# Antibody Mutations at the Surface of Pyridoxal Kinase

A tyrosine on a loop, two residues from a lysine, marked one end of the site on *Streptococcus* pyridoxal kinase. The rest spanned nearby loops, strands and helices, mixing charged side chains with leucines. The binder was an antibody Fv.

Target sequence: MGDNGRLYQGFDRDYVEAMKDFCQQADVIIPNLTEAALLTGSPYLEEGSYDMTTIENLLRNLSRLGPRKVILTGISFETEKIGLAYFDKETNQVIYRMRKRYQSHFYGSGDLLMAILSAGYFHNLDFLKVCDLALDFLNKVLLFTLSSGRPLKYGLCYEPYIGYLFNGINELLEEKNEK

Starting design: VH: EVKLEESGGGLVQPGGSMKLSCAASGFTFSAFIMDWVRQSPEKGLEWVAEIINNGNNIAIHYAESVKGRFTVSRDDSKSSVYLQMNSLRAEDTGIYYCSGDEFDYWGQGTLVTVSA VL: QVVLTQSPGIMSASPGEKVTITCSASSSLDYMYWFQQKPGTSPKLWIYSTFLRASGVPARFRGSGSGTSYSLTISRMEAEDAATYYCQQEDSNPLTFGGGTKLEIK

Computed backbone of the complex, before any changes:
Amino acid sequence: MGDNGRLYQGFDRDYVEAMKDFCQQADVIIPNLTEAALLTGSPYLEEGSYDMTTIENLLRNLSRLGPRKVILTGISFETEKIGLAYFDKETNQVIYRMRKRYQSHFYGSGDLLMAILSAGYFHNLDFLKVCDLALDFLNKVLLFTLSSGRPLKYGLCYEPYIGYLFNGINELLEEKNEK
Amino acid sequence: EVKLEESGGGLVQPGGSMKLSCAASGFTFSAFIMDWVRQSPEKGLEWVAEIINNGNNIAIHYAESVKGRFTVSRDDSKSSVYLQMNSLRAEDTGIYYCSGDEFDYWGQGTLVTVSA
Amino acid sequence: QVVLTQSPGIMSASPGEKVTITCSASSSLDYMYWFQQKPGTSPKLWIYSTFLRASGVPARFRGSGSGTSYSLTISRMEAEDAATYYCQQEDSNPLTFGGGTKLEIK
């Protein structure tokens, strides 16, 4: 949708209003900071300009659009870390998951995160553990893609790590079934 | 298959200097993260330094106990990472490991003994 | 810096026995990492991101915990599990390790 507080080419206010309508029907949304600003009608948050209270307020405002679960990506409170913030309307909890920063943006991570979280949702797995598995998988994929010399614009080279992801999901399934 | 091999350890007097090398083989050297970790009976495992190449720049971090005395560098043409150790102290004695890709790979270690 | 305190420092277990090693942090963390080291060898990454097993790690090993309290559990001790185990955190610079737990077979 957008990046660094600017709309991508081909996006306008009508498109943003359509995305708001879609969010009312979605159970889970995974916006970045640019998308979050557009959806809530608020200023784009520059790195270094926000704290946890600011992010909590933004998450609650995004949840008012309809979704029960909001995952805000690209959050950074210190230069060497980047990650996500998770809000669950049912528990009224905000939880942060921060990882080492290998590059300034989560290229392609939204689609992969949604796919992994959907698998966890359909199997009713521990959501925070699914988030941690997804972040670890994406980190390995990002590091591999960067080390291989492939430009990030061509997407992440995740195929070598598919087995790793599936083993992690199976591990969580085993934990669930033991209870 | 990735292999890491440390070299350059030995006996040195307090106040002396020593340079350790970590040579990578078994793949094109493009490791994004390399760490130095040391081990002694008194302190166990202790992180020493990290060098990160994020595609745009190099980030380097040091443990407080070695900051100002130790310098990490890398030479991609030789698939090597280096640890220059100056103003050595007895408490720097230990086995020095290099480790790659967030500790997925470890060398066998090289012993550094700082003794009068 | 974050101090990691492991308990116990040394323990023994018979084959088939359940083993639990603990790691307490001086401040709240999101993730814990565990390493296995056998005499004369370098450490190996064993558990990452609190609960995920590294490649080749047997399913009898499980990591758990949150906040300031983390553990590594072996459901049934085997002779090959005798080693020293270290916890490690990367949430806060500098990266720090626990003091280690030496696990011996009876």
């Amino acid at each position: 949708m957008g990046d660094n507080g600017r709309l991508y080419q081909g996006f306008d206010r009508d498109y943003v209003e359509a995305m708001k309508d879609f969010c009312q029907q979605a159970d889970v949304i995974i916006p970045n900071l640019t998308e979050a600003a557009l959806l809530t009608g608020s200023p784009y948050l520059e790195e270094g300009s926000y704290d946890m209270t600011t992010i909590e307020n933004l998450l609650r405002n995004l949840s008012r659009l309809g979704p029960r679960k909001v995952i805000l990506t690209g959050i950074s409170f210190e230069t060497e870390k980047i990650g996500l913030a998770y809000f669950d309307k049912e528990t009224n909890q905000v939880i942060y998951r921060m990882r080492k920063r290998y590059q300034s943006h989560f290229y392609g991570s939204g689609d992969l995160l949604m796919a992994i979280l959907s698998a966890g949702y359909f199997h009713n797995l521990d959501f925070l553990k699914v988030c941690d598995l997804a972040l670890d998988f994406l980190n390995k994929v990002l590091l591999f893609t960067l080390s291989s010399g492939r430009p990030l614009k061509y997407g992440l080279c995740y195929e070598p790590y598919i087995g790793y992801l599936f083993n992690g999901i199976n591990e969580l399934l085993e934990e669930k079934n033991e209870k | 298959e990735v292999k890491l091999e440390e070299s350059g350890g030995g006996l040195v007097q307090p106040g002396g200097s020593m340079k350790l090398s970590c040579a990578a083989s078994g793949f094109t050297f493009s490791a994004f993260i390399m760490d130095w970790v040391r081990q002694s009976p008194e302190k166990g495992l202790e992180w020493v330094a990290e060098i990160i190449n994020n595609g745009n720049n190099i980030a380097i971090h040091y443990a407080e106990s070695v900051k100002g005395r130790f310098t990490v560098s890398r030479d991609d043409s030789k698939s090597s990472v280096y640890l220059q150790m100056n103003s050595l102290r007895a408490e720097d004695t230990g086995i020095y490991y290099c480790s790659g890709d967030e500790f997925d790979y470890w060398g066998q270690g090289t012993l550094v003994t700082v003794s009068a | 810096q974050v101090v990691l305190t492991q308990s116990p420092g040394i323990m023994s277990a018979s084959p088939g026995e359940k083993v639990t090693i603990t790691c307490s942090a001086s401040s709240s963390l999101d993730y814990m990492y565990w390493f296995q080291q056998k005499p004369g060898t370098s450490p190996k990454l064993w558990i990452y991101s609190t609960f995920l097993r590294a490649s080749g790690v047997p399913a009898r090993f499980r990591g758990s915990g949150s906040g300031t309290s983390y553990s590594l559990t072996i459901s049934r001790m085997e002779a090959e599990d005798a080693a020293t185990y270290y916890c490690q955190q990367e949430d806060s610079n500098p990266l720090t390790f626990g003091g280690g737990t030496k696990l011996e077979i009876k």

All structures, and all verdicts on whether a mutation helped binding, came from computation rather than measurement. Numbering runs sequentially along each chain. Binder residues are marked VH or VL, and unmarked residues belong to the target.

## 1. VH I33N

VH Ile33, in CDR-H1, rested against Tyr102. Compared with the starting design, I33N was predicted to leave a poorer binder. The asparagine still met Tyr102, but VH Asn54 no longer did. An unbranched polar side chain may have supported the ring less well.

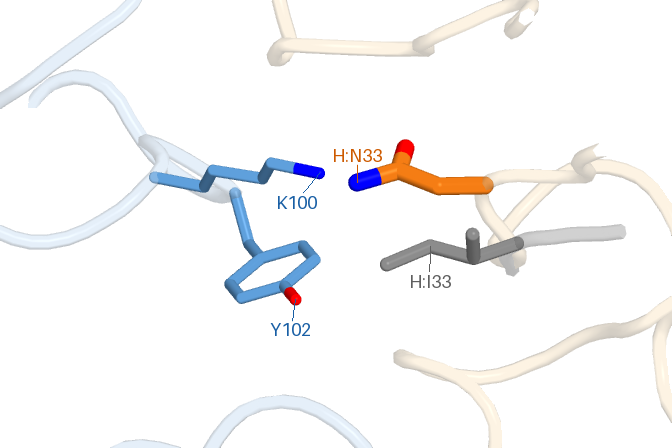
VH I33N beside Lys100 and Tyr102, with the old side chain gray, the new one orange and target residues blue. Here and below, any dashes link polar atoms that lie close in one sampled model; the text goes by what most predictions agree on, which may be fewer bonds.

## 2. VL L52I

VL Leu52, in CDR-L2, lay against Leu133 and Asp136. Following L52I, the modelled complex was about equally stable. Isoleucine kept Leu133 and traded Asp136 for Gly168, suggesting that the patch tolerated a reshaped hydrophobe. Leucine was retained.

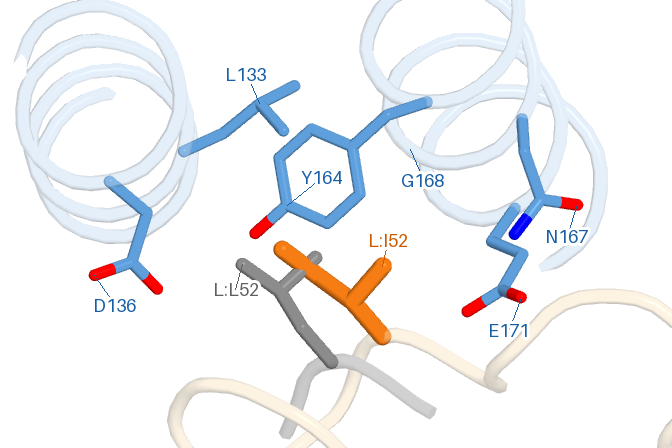
VL L52I among Leu133, Asp136 and Gly168.

## 3. VH F32R

VH Phe32, in CDR-H1, covered Leu143 and Leu146. The binder with F32R was predicted to underperform the starting design. Arginine reached only Leu146, and a charged group was probably a poor partner for these nonpolar side chains.

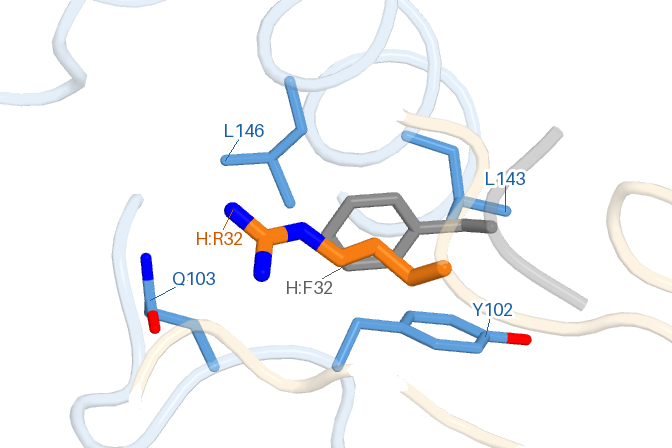
VH F32R near Leu143 and Leu146.

## 4. VL Y31Q

VL Tyr31, in CDR-L1, touched Arg99 and Asp132 and hydrogen-bonded to the latter. The Y31Q mutant showed roughly unchanged predicted affinity and was not kept. Glutamine gave up Asp132 but hydrogen-bonded to Arg99, so one polar interaction may have replaced another.

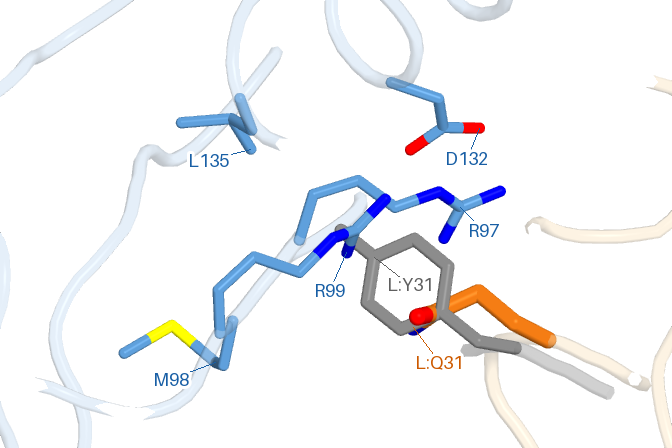
VL Y31Q with Arg99 and Asp132.

## 5. VL D30L

VL Asp30 formed a salt bridge with Arg97. Placing D30L in CDR-L1 had an essentially neutral influence on computed binding. Leucine settled against Met98 instead, so the salt bridge appeared replaceable. With nothing gained, aspartate stayed.

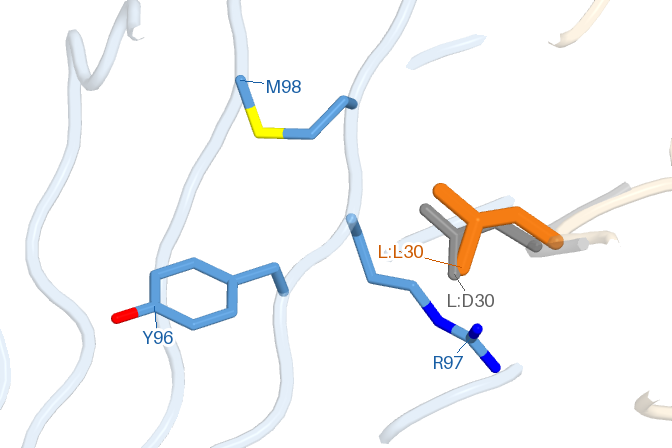
VL D30L beside Arg97 and Met98.

## 6. VL Y31F

Y31F removed the hydroxyl of VL Tyr31, the hydrogen-bond partner of Asp132. The predicted effect was unfavorable for binding. Phenylalanine touched Arg97, Arg99 and Asp132, while the salt bridge from VL Glu90 to Lys100 disappeared. Unlike tyrosine or glutamine, it offered these charged neighbors no polar group, which may explain the loss.

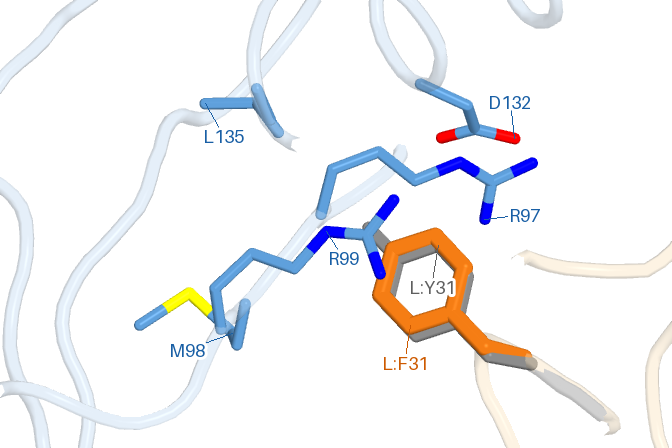
VL Y31F among Arg97, Arg99 and Asp132.

## 7. VH I33T

I33T shortened VH Ile33 where it met Tyr102. The mutation was predicted to leave the binder about as good as before, and was not adopted. Threonine only grazed the ring, yet fared better than asparagine had. The β-branched shape it shares with isoleucine may have mattered more than the contact itself.

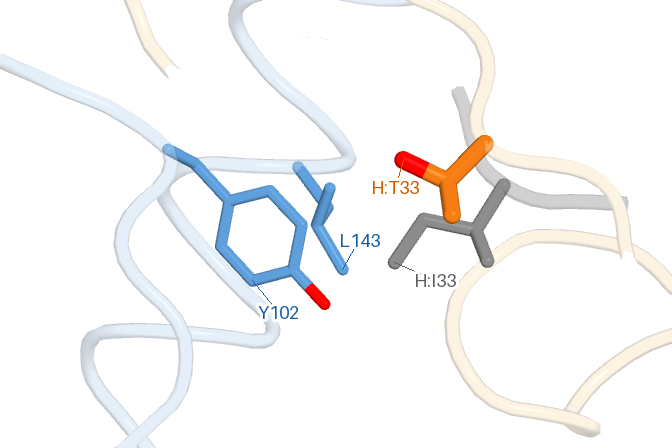
VH I33T near Tyr102 and Leu143.

## 8. VH N54W

VH Asn54, in CDR-H2, also lay against Tyr102. After N54W, the complex was predicted to be less stable. Tryptophan touched both Arg101 and Tyr102, but VH His61 parted from Glu80, and VL Tyr31 from Asp132. The bulky ring may have shifted the Fv on the target.

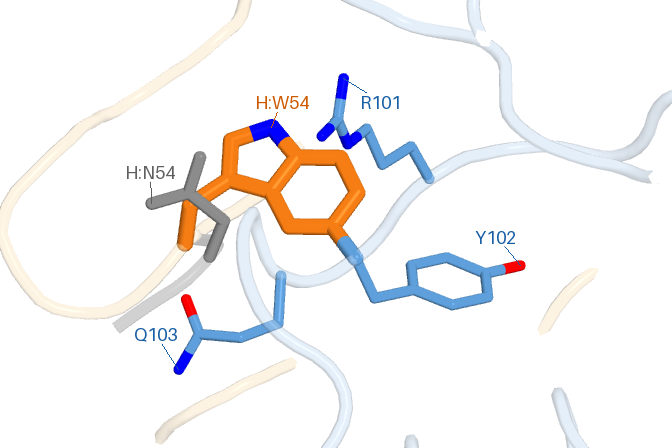
VH N54W beside Arg101 and Tyr102.

## 9. VL L52R

L52R put a positive charge in place of VL Leu52, next to Leu133 and Asp136. This binder was predicted to fall far short of the best design so far, still the original. No reliable bound structure emerged. Despite the nearby acid, burying a charge against Leu133 was plausibly too costly.

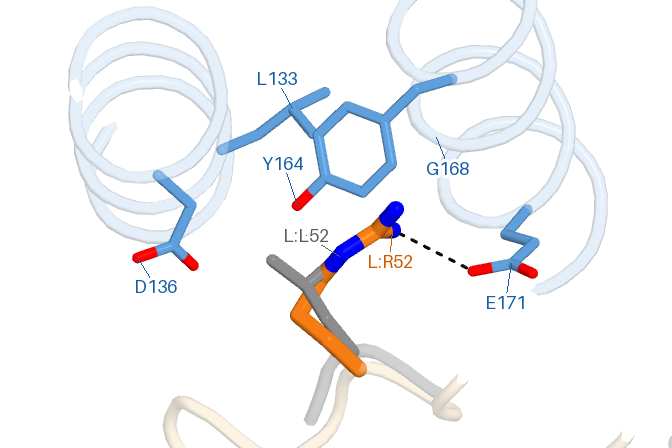
VL L52R with Leu133, Asp136 and Glu171.

## 10. VH D101Q

VH Asp101, in CDR-H3, had no consistent contact with the target. The D101Q mutant gained predicted affinity and became the best design so far. Glutamine only brushed Leu143 and Ser147, while VH Ile33 now reached Leu143 and VL Tyr31 lost its hydrogen bond to Asp132. These contacts hardly explained the gain, though removing a charge near a leucine may have helped.

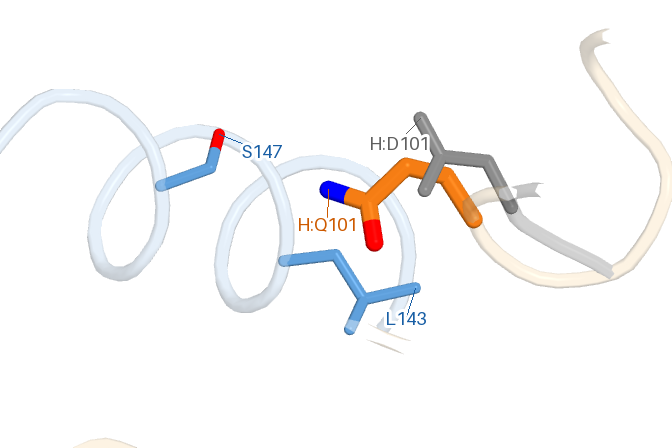
VH D101Q near Leu143 and Ser147.

## 11. VH A31G

In the design now carrying VH Gln101, VH Ala31 touched Leu146. Introducing A31G into CDR-H1 had little influence on predicted binding. Glycine made a backbone-to-backbone hydrogen bond with Ser147, perhaps offsetting the missing methyl group. Alanine was kept.

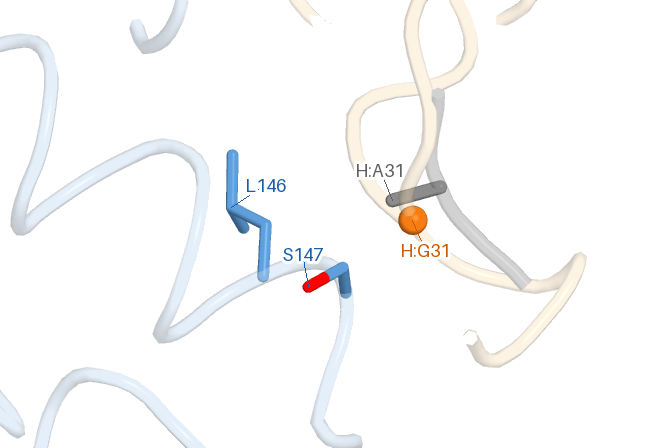
VH A31G beside Leu146 and Ser147.

## 12. VL Y31D

VL Tyr31 now rested on Arg99 alone. The computed effect of Y31D was strongly unfavorable for binding, even though the aspartate formed a salt bridge with Arg99. The new contact did not account for the result. Repulsion from nearby Asp132 was one possibility, consistent with the tolerance of uncharged glutamine.

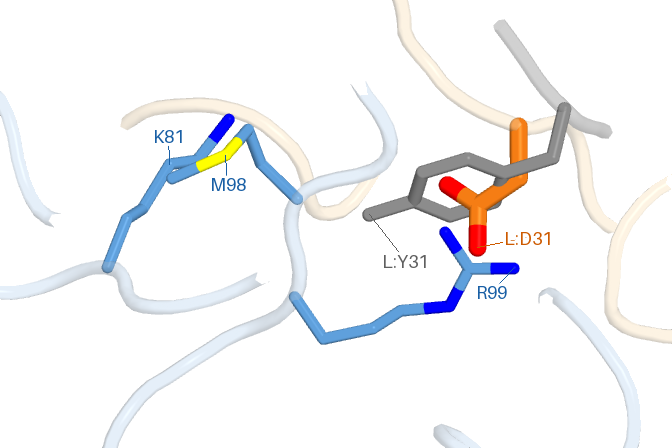
VL Y31D with Met98 and Arg99.

## 13. VL F51L

VL Phe51, in CDR-L2, lay against Lys129 and Leu172. Against the best design so far, F51L was predicted to leave a much poorer binder, and the complex could not be modelled with confidence. Leucine was hydrophobic too, so the size or flat face of the ring probably mattered.

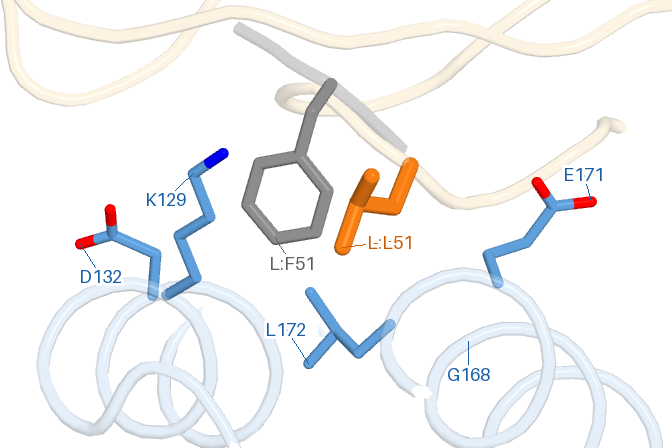
VL F51L near Lys129 and Leu172.

## 14. VH E50Y

VH Glu50, in CDR-H2, formed a salt bridge with Lys100. Following E50Y, the modelled complex was far less stable. Tyrosine lay against the lysine, but contact alone apparently could not replace charge pairing.

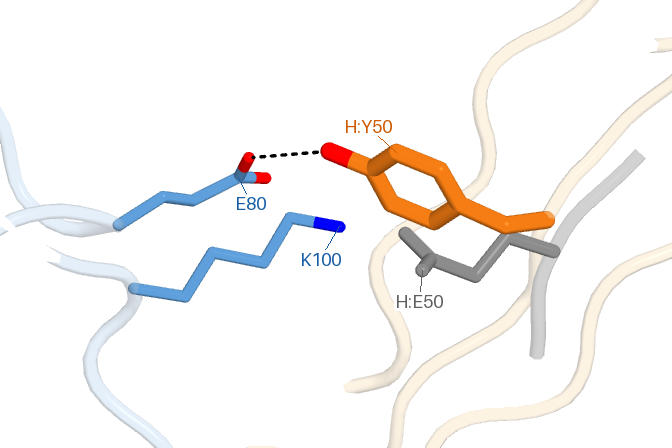
VH E50Y with Glu80 and Lys100.

## 15. VL L52F

By this stage, VL Leu52 touched only Leu133. The binder with L52F was predicted to outbind the best design so far, and replaced it. Phenylalanine spanned Lys129, Leu133, Gly168 and Leu172, taking over the last from VL Phe51, while VL Tyr48 also reached Leu133. The ring probably filled the space between the helices better than leucine or isoleucine, helped by the lack of a side chain on Gly168.

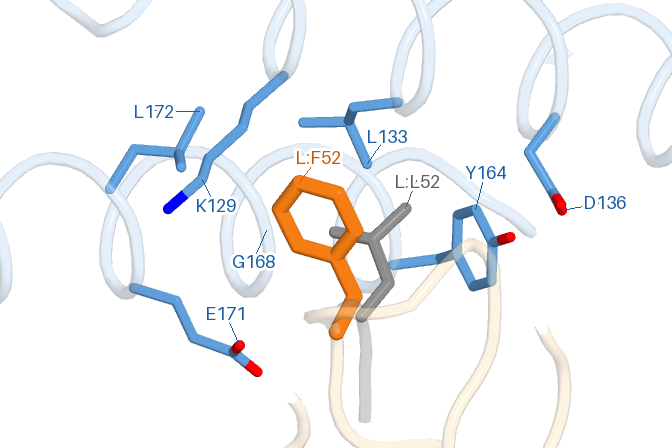
VL L52F among Lys129, Leu133, Gly168 and Leu172.

## 16. VH E50W

E50W replaced VH Glu50, the partner of Lys100, in the design carrying both accepted mutations. The mutant suffered a large loss of predicted affinity. Tryptophan met Glu80 instead of the lysine, and VH Asn54 lost a hydrogen bond to the Tyr102 backbone. Both aromatic replacements had removed a charge and added bulk, and either could have been responsible.

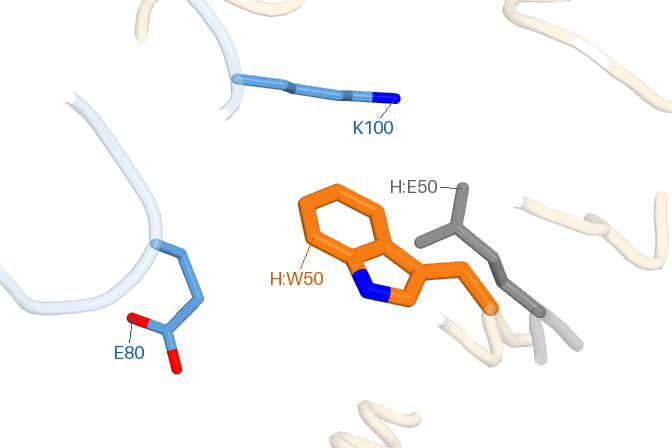
VH E50W with Glu80 and Lys100.

## 17. VL F52T

VL Phe52 covered Lys129, Leu133, Gly168 and Leu172. In the predictions, F52T strongly disfavored binding, and no dependable binding geometry was found. Threonine was presumably too small and polar for the patch, so phenylalanine remained.

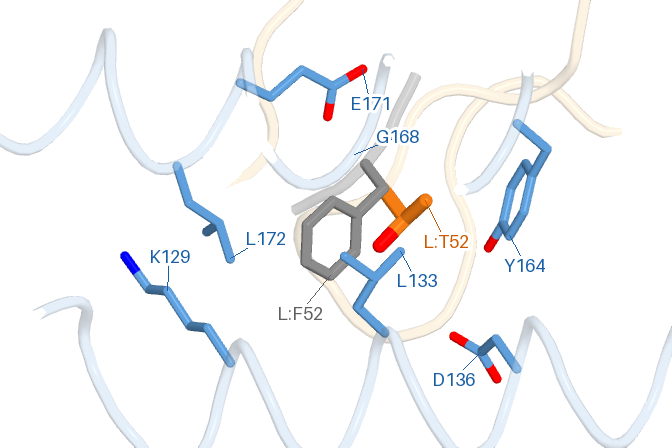
VL F52T among Lys129, Leu133, Gly168 and Leu172.

## The final design

The best design overall carried VH D101Q/VL L52F. Its interface was modelled with confidence, and it was predicted to bind far better than the starting design.

Final design: VH: EVKLEESGGGLVQPGGSMKLSCAASGFTFSAFIMDWVRQSPEKGLEWVAEIINNGNNIAIHYAESVKGRFTVSRDDSKSSVYLQMNSLRAEDTGIYYCSGQEFDYWGQGTLVTVSA VL: QVVLTQSPGIMSASPGEKVTITCSASSSLDYMYWFQQKPGTSPKLWIYSTFFRASGVPARFRGSGSGTSYSLTISRMEAEDAATYYCQQEDSNPLTFGGGTKLEIK

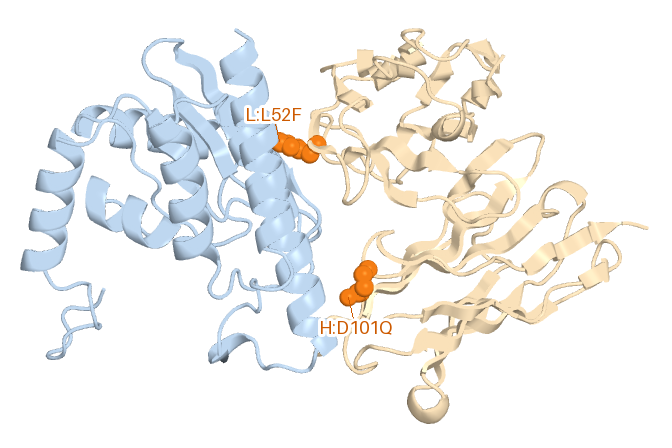
The final complex, with the target pale blue, the binder pale orange and the side chains of VH D101Q/VL L52F as orange spheres.

## What the target wanted from a binder

The predictions favored aromatic rings at VL 51 and VL 52, against the helical patch of Lys129, Leu133, Gly168 and Leu172. Leucine at VL 51, and arginine or threonine at VL 52, carried heavy penalties. At the Lys100 loop, they favored glutamate at VH 50 over large aromatics, a β-branched residue at VH 33, and asparagine over tryptophan at VH 54.

Near Leu143 and Leu146, uncharged side chains did better in the models: glutamine over aspartate at VH 101, and phenylalanine over arginine at VH 32. Beside Arg99, VL 31 suited tyrosine or glutamine, but not phenylalanine and especially not aspartate. VL 30 and VH 31 tolerated the substitutions tried.

The final model also held salt bridges from VH Glu102 to Lys100, VH Asp104 to Lys140, VL Arg53 to Glu171 and VL Arg62 to Glu178, although none of those binder residues was mutated. Overall, the predictions favored covering the target's leucines with uncharged side chains and preserving the acid opposite Lys100, while avoiding added bulk at that loop.